# Designing a minibinder for a Halocatena DUF5830 family protein

The target is a DUF5830 family protein from Halocatena.

Target sequence: MTDDPVELGVQLLERLEHAELSLAETIDRLETITTHPATTREILETAQTRGIIERDGDTVTPTEGQFLRFQSEVVTKDGEFTCRRCGATLSTGHFMRLPAGDHGPFGSTCIRKVTGRE

Starting binder sequence: PSRAEREAMARRIYMLMYVMAEENGVSPEKLEKYRKALRKMGRDELRKIRSLDTIEEMVKYMNAVVAQ

Here is the predicted structure of the unmutated complex.
Amino acid sequence: MTDDPVELGVQLLERLEHAELSLAETIDRLETITTHPATTREILETAQTRGIIERDGDTVTPTEGQFLRFQSEVVTKDGEFTCRRCGATLSTGHFMRLPAGDHGPFGSTCIRKVTGRE
Amino acid sequence: PSRAEREAMARRIYMLMYVMAEENGVSPEKLEKYRKALRKMGRDELRKIRSLDTIEEMVKYMNAVVAQ
Repeated sequence: MTDDPVELGVQLLERLEHAELSLAETIDRLETITTHPATTREILETAQTRGIIERDGDTVTPTEGQFLRFQSEVVTKDGEFTCRRCGATLSTGHFMRLPAGDHGPFGSTCIRKVTGRE
Repeated sequence: PSRAEREAMARRIYMLMYVMAEENGVSPEKLEKYRKALRKMGRDELRKIRSLDTIEEMVKYMNAVVAQ
């Protein structure tokens, strides 16, 4: 089953490259997966329990994680898409290939902003 | 557009307080009161709440709102 938003969210957090984020910035990234409050809290609690993130008040610190390998773990598809981060219409969608399933689509700039990849 | 933006703002403010509820001593009953109050707020008041520096300040603001 690839429809597990909690595992997708935890896997997304594991791939963040930011040194730190606010809780709001973290929730913005999780909103590309889910807007359900209880699911969002479960993602954060699970990631914290597994040591994937650390939380200190409103600050989230990703631990050293398994960053996406963009050549092999970002898949592109041509078509007509709506970016999950910004809502823009795309002719090419970028998808994160996560263990729990593909996550996207994103524009090329948005997938880098979500993950923190420069 | 402006209704959708207002609703999105309210949802994000609620989400932040929901995630931090246990840390701020906010019961499920109070969270429901916050949710209902946020749904009724206008855009200017929501912007004010969003501009607060911390989620603790958001909770204090909402406690005052729901105490009335």

Every structure and every effect on binding described here comes from computation rather than experiment.

## Helices 1 and 4

Step 1 makes the substitution Y14V in the binder's helix 1, where the tyrosine only grazes target P37. Is it true that this would leave binding unaffected?

Result: No, predicted binding drops sharply, and the starting design remains the current lead. The variant cannot be placed on the target with confidence. So faint a contact does not explain so large a loss.

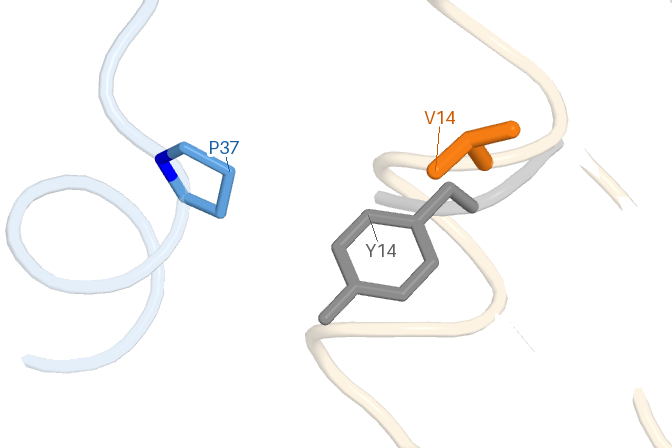
Y14V beside target P37, with the old side chain in gray, the new one in orange and target residues in blue. Dashes in these pictures mark polar contacts in a single prediction; the text goes by what most predictions agree on, which may be fewer bonds.

Step 2 tries I55T in helix 4. The isoleucine rests against target D58 and forms a backbone hydrogen bond with it. Does threonine tighten or loosen the modelled complex?

Result: It tightens the complex greatly, and this design becomes the current lead. T55 keeps the backbone bond and adds a second hydrogen bond to D58. A small hydroxyl-bearing side chain probably suits this acidic loop residue better than pure hydrocarbon does.

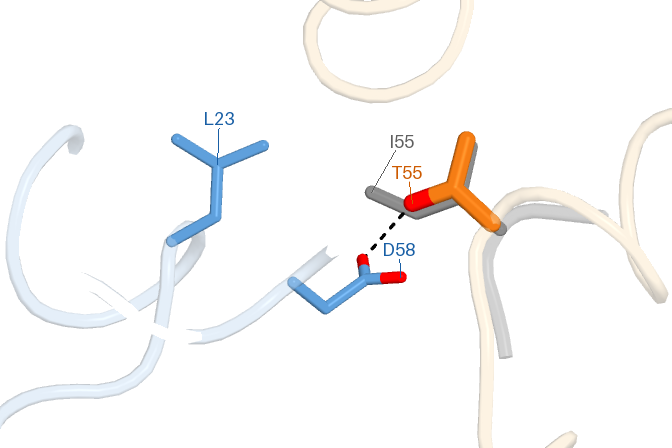
I55T with target L23 and D58.

Step 3 pairs Y18M with T55R. Y18, in helix 1, lies against target P37, A38 and R41 and hydrogen-bonds to R41, while T55 holds D58. Does the pair make a weaker binder?

Result: Yes, far weaker in the prediction, so the lead stands. No reliable bound arrangement emerges. Two hydrogen-bonding side chains are replaced together, and either loss could be responsible.

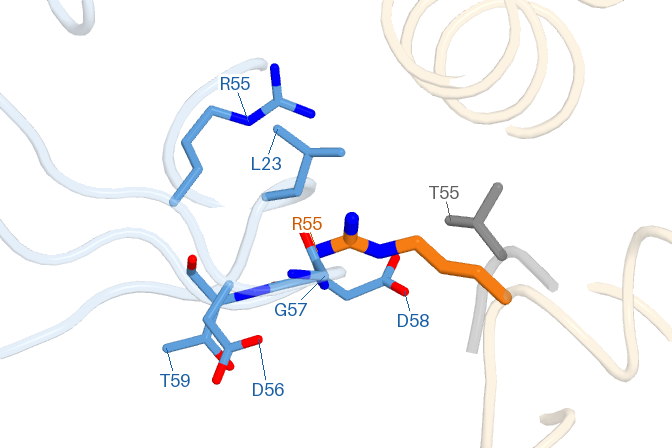
T55R, with the variant laid onto the earlier design's pose, near target R55, G57 and D58.

## Helices 1 and 2

Step 4 combines N24L in helix 1 with R39E in helix 2. Neither original residue has a lasting contact with the target. Is this a favourable change for binding?

Result: Yes, it is predicted to be favourable, and both substitutions join the lead. The new residues stay off the target too, so contacts do not account for the gain. An effect on the binder's own fold or charge is possible.

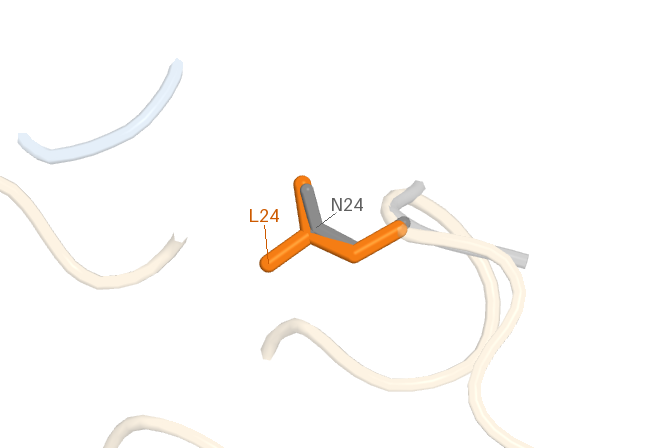
N24L, with no target residue near enough to draw.

Step 5 brings R12K and K36E. R12, in helix 1, forms salt bridges with target D28 and E31, while K36, in helix 2, makes no consistent contact. If the lead acquires both, which way does binding move?

Result: Upward, according to the model, and both are carried forward. K12 keeps the two salt bridges and also leans on target I27, while E36 stays clear. Lysine may fit well where acidic and hydrophobic surfaces meet, but its contribution cannot be separated from that of E36.

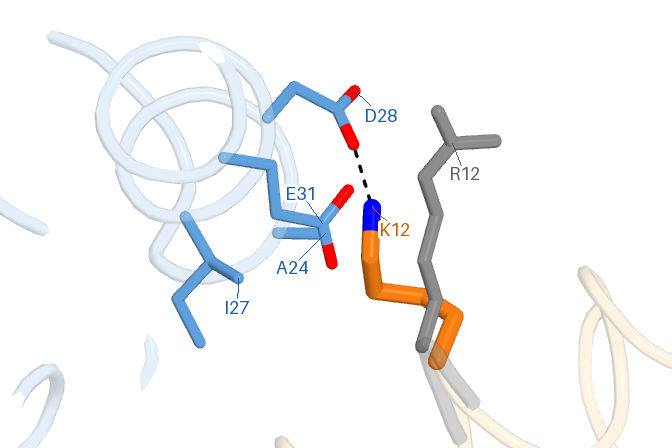
R12K among target A24, I27, D28 and E31.

## The face of helix 1 and the loop around target D58

Step 6 tries Y14N, putting a small polar residue in place of the tyrosine that brushes target P37. Would binding be unaffected?

Result: No, computed binding falls steeply, and the lead is unchanged. As with valine, the binder finds no convincing position. Since both smaller residues fare badly, the ring may support the binder's structure in a way its target contacts do not reveal.

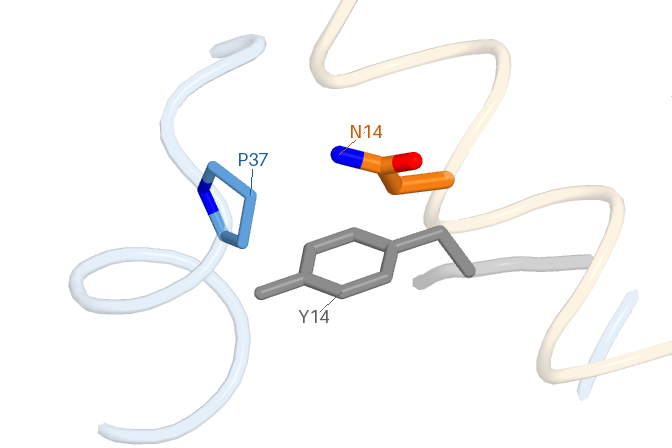
Y14N next to target P37.

Step 7 makes Y18D and T55Y. Y18 covers target P37, A38 and R41, with backbone and side-chain hydrogen bonds to R41, and T55 bonds twice to D58. Does the modelled complex tighten or loosen?

Result: It loosens greatly, and the pair is dropped. D18 forms a salt bridge with R41 but gives up the ring's packing. Y55 lies against D58 and hydrogen-bonds to it, without the backbone bond. Binder R11 also reaches target T35. The new contacts apparently cannot repay what is lost at the two sites.

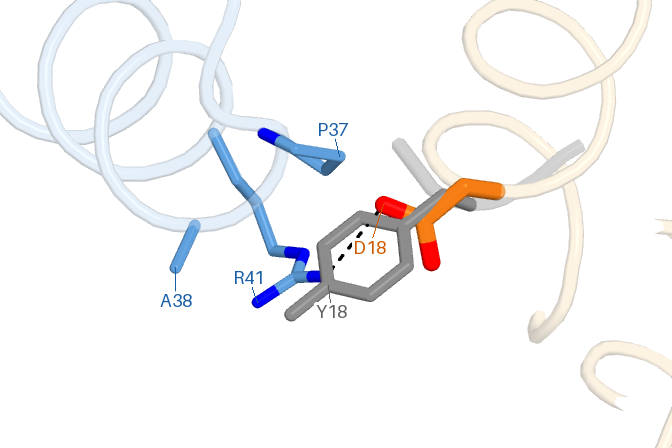
Y18D with target P37, A38 and R41.

Step 8 couples M15S with T55Y. M15, in helix 1, nestles among target I27, P37 and T40, and T55 has its two bonds to D58. Is the variant a weaker binder?

Result: Yes, it is predicted to be much weaker, and the lead holds. S15 only skims target I27, E31, T35 and P37, and Y55 again lacks the backbone bond. Binder Y14 settles onto P37 while M20 leaves target G57. Serine is probably too short to fill methionine's place, though T55Y may share the blame.

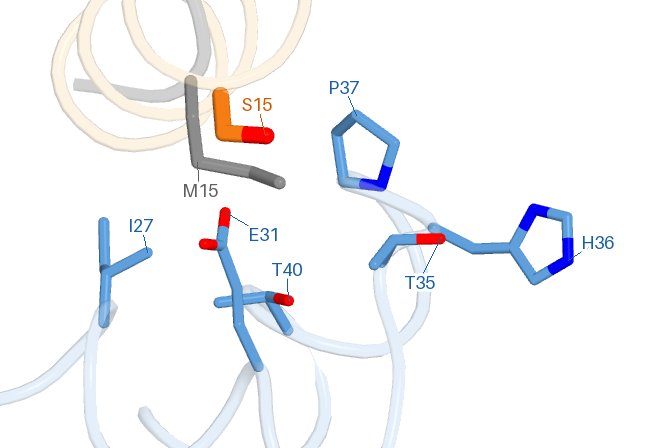
M15S amid target I27, E31, T35, P37 and T40.

Step 9 changes two neighbours with T54Y and T55R. T54, in the loop before helix 4, scarcely reaches target D58, the hydrogen-bond partner of T55. Is this favourable for binding?

Result: No, the model finds it strongly unfavourable, so neither is kept. Y54 still only grazes D58. Binder R55 rests on target G57, with no hydrogen bond or salt bridge to D58, and several contacts along helix 1 shift. Losing threonine's bonds is a plausible cause, since opposite charges help little unless the geometry lets them pair.

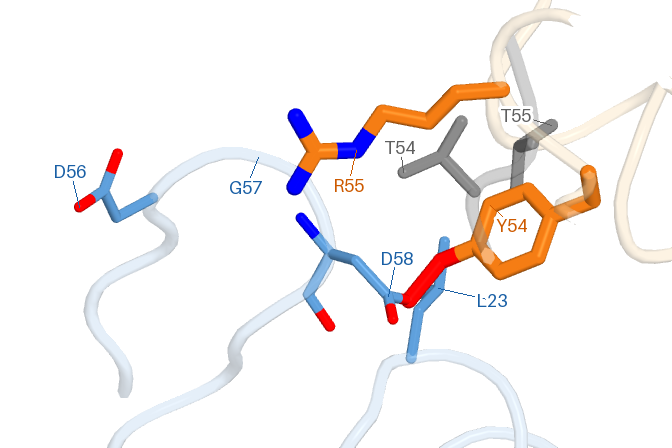
T54Y and T55R beside target L23, G57 and D58.

## Along helix 1 and around its edges

Step 10 introduces K12R and L16S. K12 touches target I27 and bridges to D28 and E31, while L16 sits against target L23 and A24. Which way would binding move?

Result: Downward in the prediction, and the lead stays. R12 keeps both salt bridges but loses the packing on I27, and S16 makes only glancing contacts with L23, A24 and I27. Binder R11 gains a bridge to E31 and touches T35. Thinner hydrophobic packing at either position may outweigh the extra charge pairing.

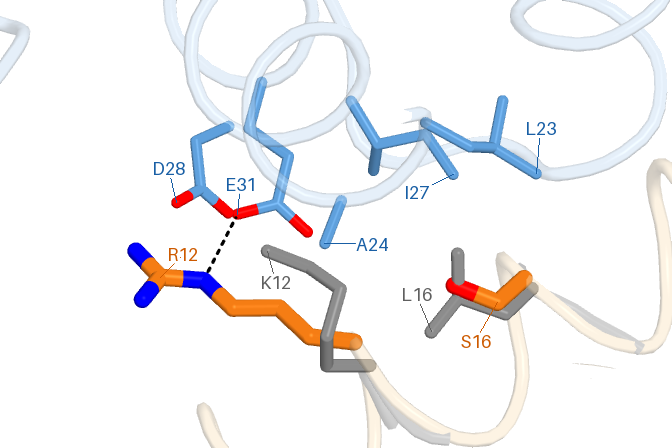
K12R and L16S facing target L23, A24, I27, D28 and E31.

Step 11 reverses a charge with E5R, early in helix 1, where the glutamate has no regular partner on the target. Is it true that binding would be unaffected?

Result: Yes, predicted binding is essentially the same, and the lead keeps E5. The arginine finds no partner either, which probably explains the indifference.

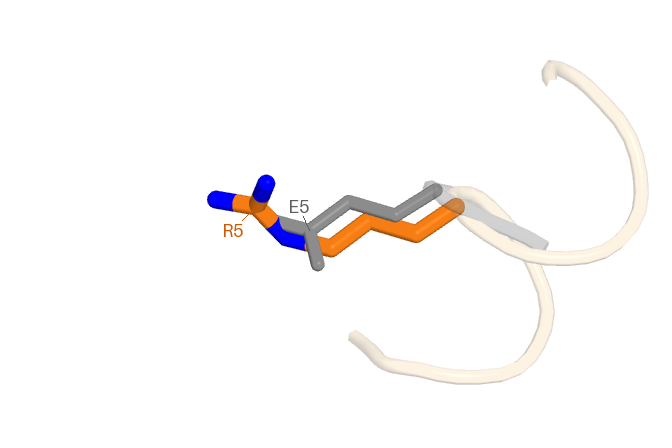
E5R, with no target residue close enough to show.

Step 12 enlarges two helix 1 residues with L16F and V19L. L16 meets target L23 and A24, and V19 meets target L23 and L44. Does the modelled complex tighten or loosen?

Result: It loosens markedly, and both are set aside. F16 trades L23 for I27 while keeping A24. L19 spreads across target L23, I27, T40, R41 and L44 and makes a backbone hydrogen bond to target R55. More contacts need not mean a better fit: the added bulk may disturb how the helix sits.

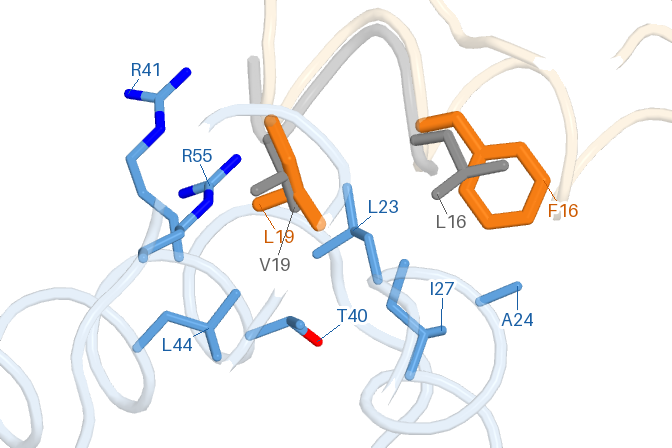
L16F and V19L against target L23, A24, I27, R41, L44 and R55.

Step 13 tries L16I and V19Y at the same two positions, whose residues both press on target L23. Does this make a weaker binder?

Result: Yes, much weaker by computation, leaving the lead in place. I16 touches only A24, while Y19 reaches target L23, R41, L44 and R55. Binder M15 loses I27, and Y18 loses a hydrogen bond to R41. The large ring may displace its neighbours, although L16I could also contribute.

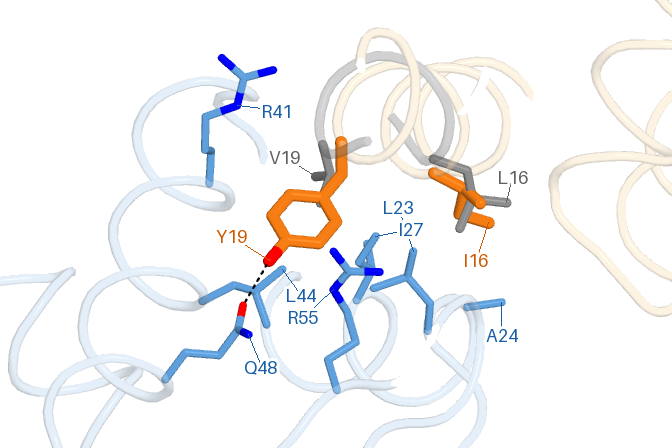
L16I and V19Y with target L23, A24, R41, L44 and R55.

Step 14 joins R50L in helix 3 to T54S in the following loop. The original residues lightly brush target A24 and D58, respectively. Is the change favourable?

Result: It is predicted to be neutral, and the lead is retained. L50 has no persistent contact, S54 still grazes D58, and binder K12 loses its bridge to E31. Both edited positions appear peripheral.

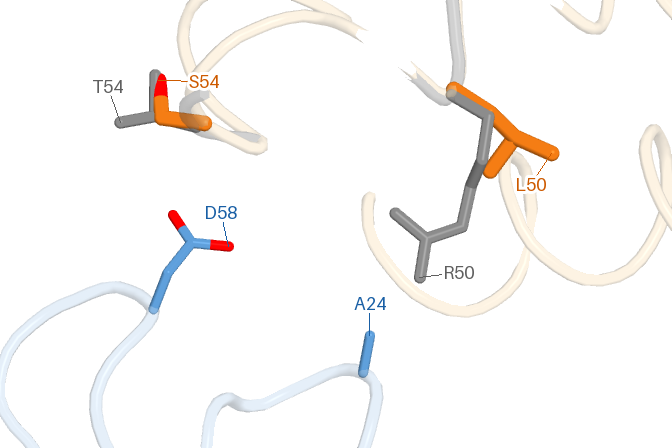
R50L and T54S near target A24 and D58.

Step 15 places M20D in helix 1, where the methionine lies against target L23 and G57. If the lead acquires it, which way does binding move?

Result: Downward, the model suggests, so M20 stays. D20 forms a salt bridge with target R55, but binder E23 loses its own bridge to that arginine, and the new charge sits close to acidic target D58. Binder K12 and V19 pick up contacts with A24 and I27, respectively. Lost methionine packing and charge repulsion probably outweigh these gains.

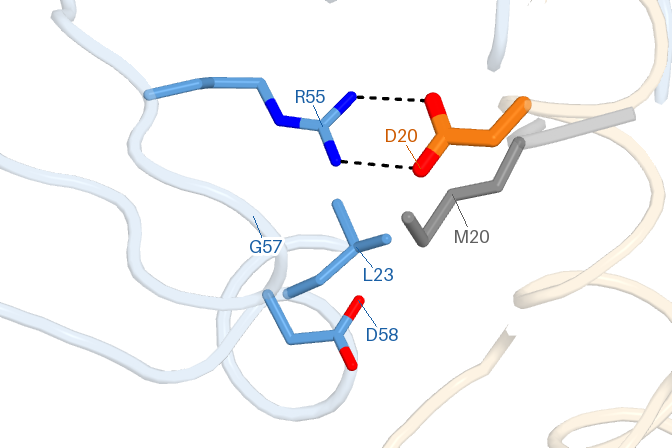
M20D among target L23, R55, G57 and D58.

Step 16 tests L16F alone, replacing the leucine that rests on target L23 and A24. Would binding be unaffected?

Result: No, predicted binding drops, and leucine is kept. F16 again contacts A24 and I27 rather than L23, while binder Y14 moves onto P37. All three replacements tried here weaken the L23 contact, suggesting that leucine's shape matters. The loss is smaller than in step 12, implying that V19L adds harm there.

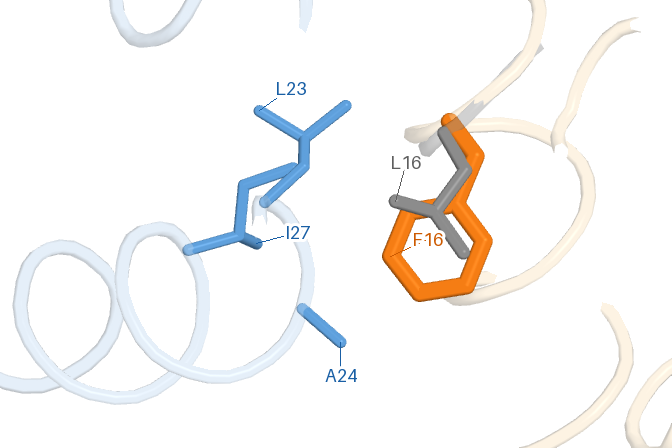
L16F beside target L23, A24 and I27.

Step 17 combines K12Y with E23D, both in helix 1. K12 touches target I27 and pairs with D28 and E31, while binder E23 pairs with target R55. Does the modelled complex tighten or loosen?

Result: It loosens greatly, and the lead is unchanged. Y12 touches only A24, whereas D23 preserves the bridge to R55. Removing the positive charge from the acidic patch is the likelier cause, though the shorter acid is not tested alone.

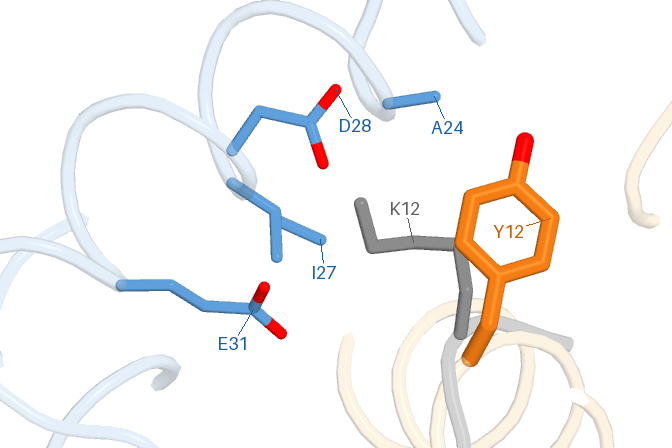
K12Y with target A24, I27, D28 and E31.

## The whole interface

The best design is the lead from step 5, carrying R12K, N24L, K36E, R39E and I55T. It has a confidently modelled interface and is predicted to bind far better than the starting design.

Final binder sequence: PSRAEREAMARKIYMLMYVMAEELGVSPEKLEKYREALEKMGRDELRKIRSLDTTEEMVKYMNAVVAQ

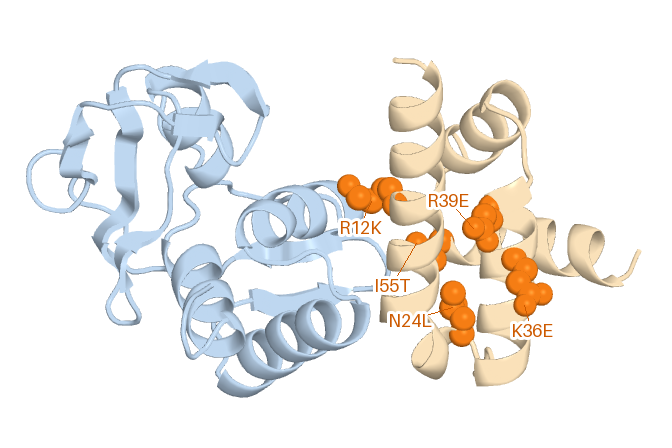
The final complex, with the target in pale blue, the binder in pale orange and side chains that differ from the start as orange spheres.

The predictions favor a closely fitted hydrophobic face on binder helix 1: M15 against target I27, P37 and T40, L16 against L23 and A24, V19 against L23 and L44, and M20 against L23 and G57. Binder Y18 adds ring packing and hydrogen bonds at target R41, and Y14 is best preserved despite its faint contact.

Around that face, they favor a positive residue at binder position 12 for target D28 and E31, an acid at 23 for target R55, and a small hydrogen-bonding threonine at 55 for target D58, the clearest single gain.

The changes to avoid are smaller residues at 14, aromatic bulk at 16 and an acid at 20. Paired substitutions also argue, less directly, against serine at 15 or 16, larger residues at 19 or 55, and losing the ring at 18 or the charge at 12.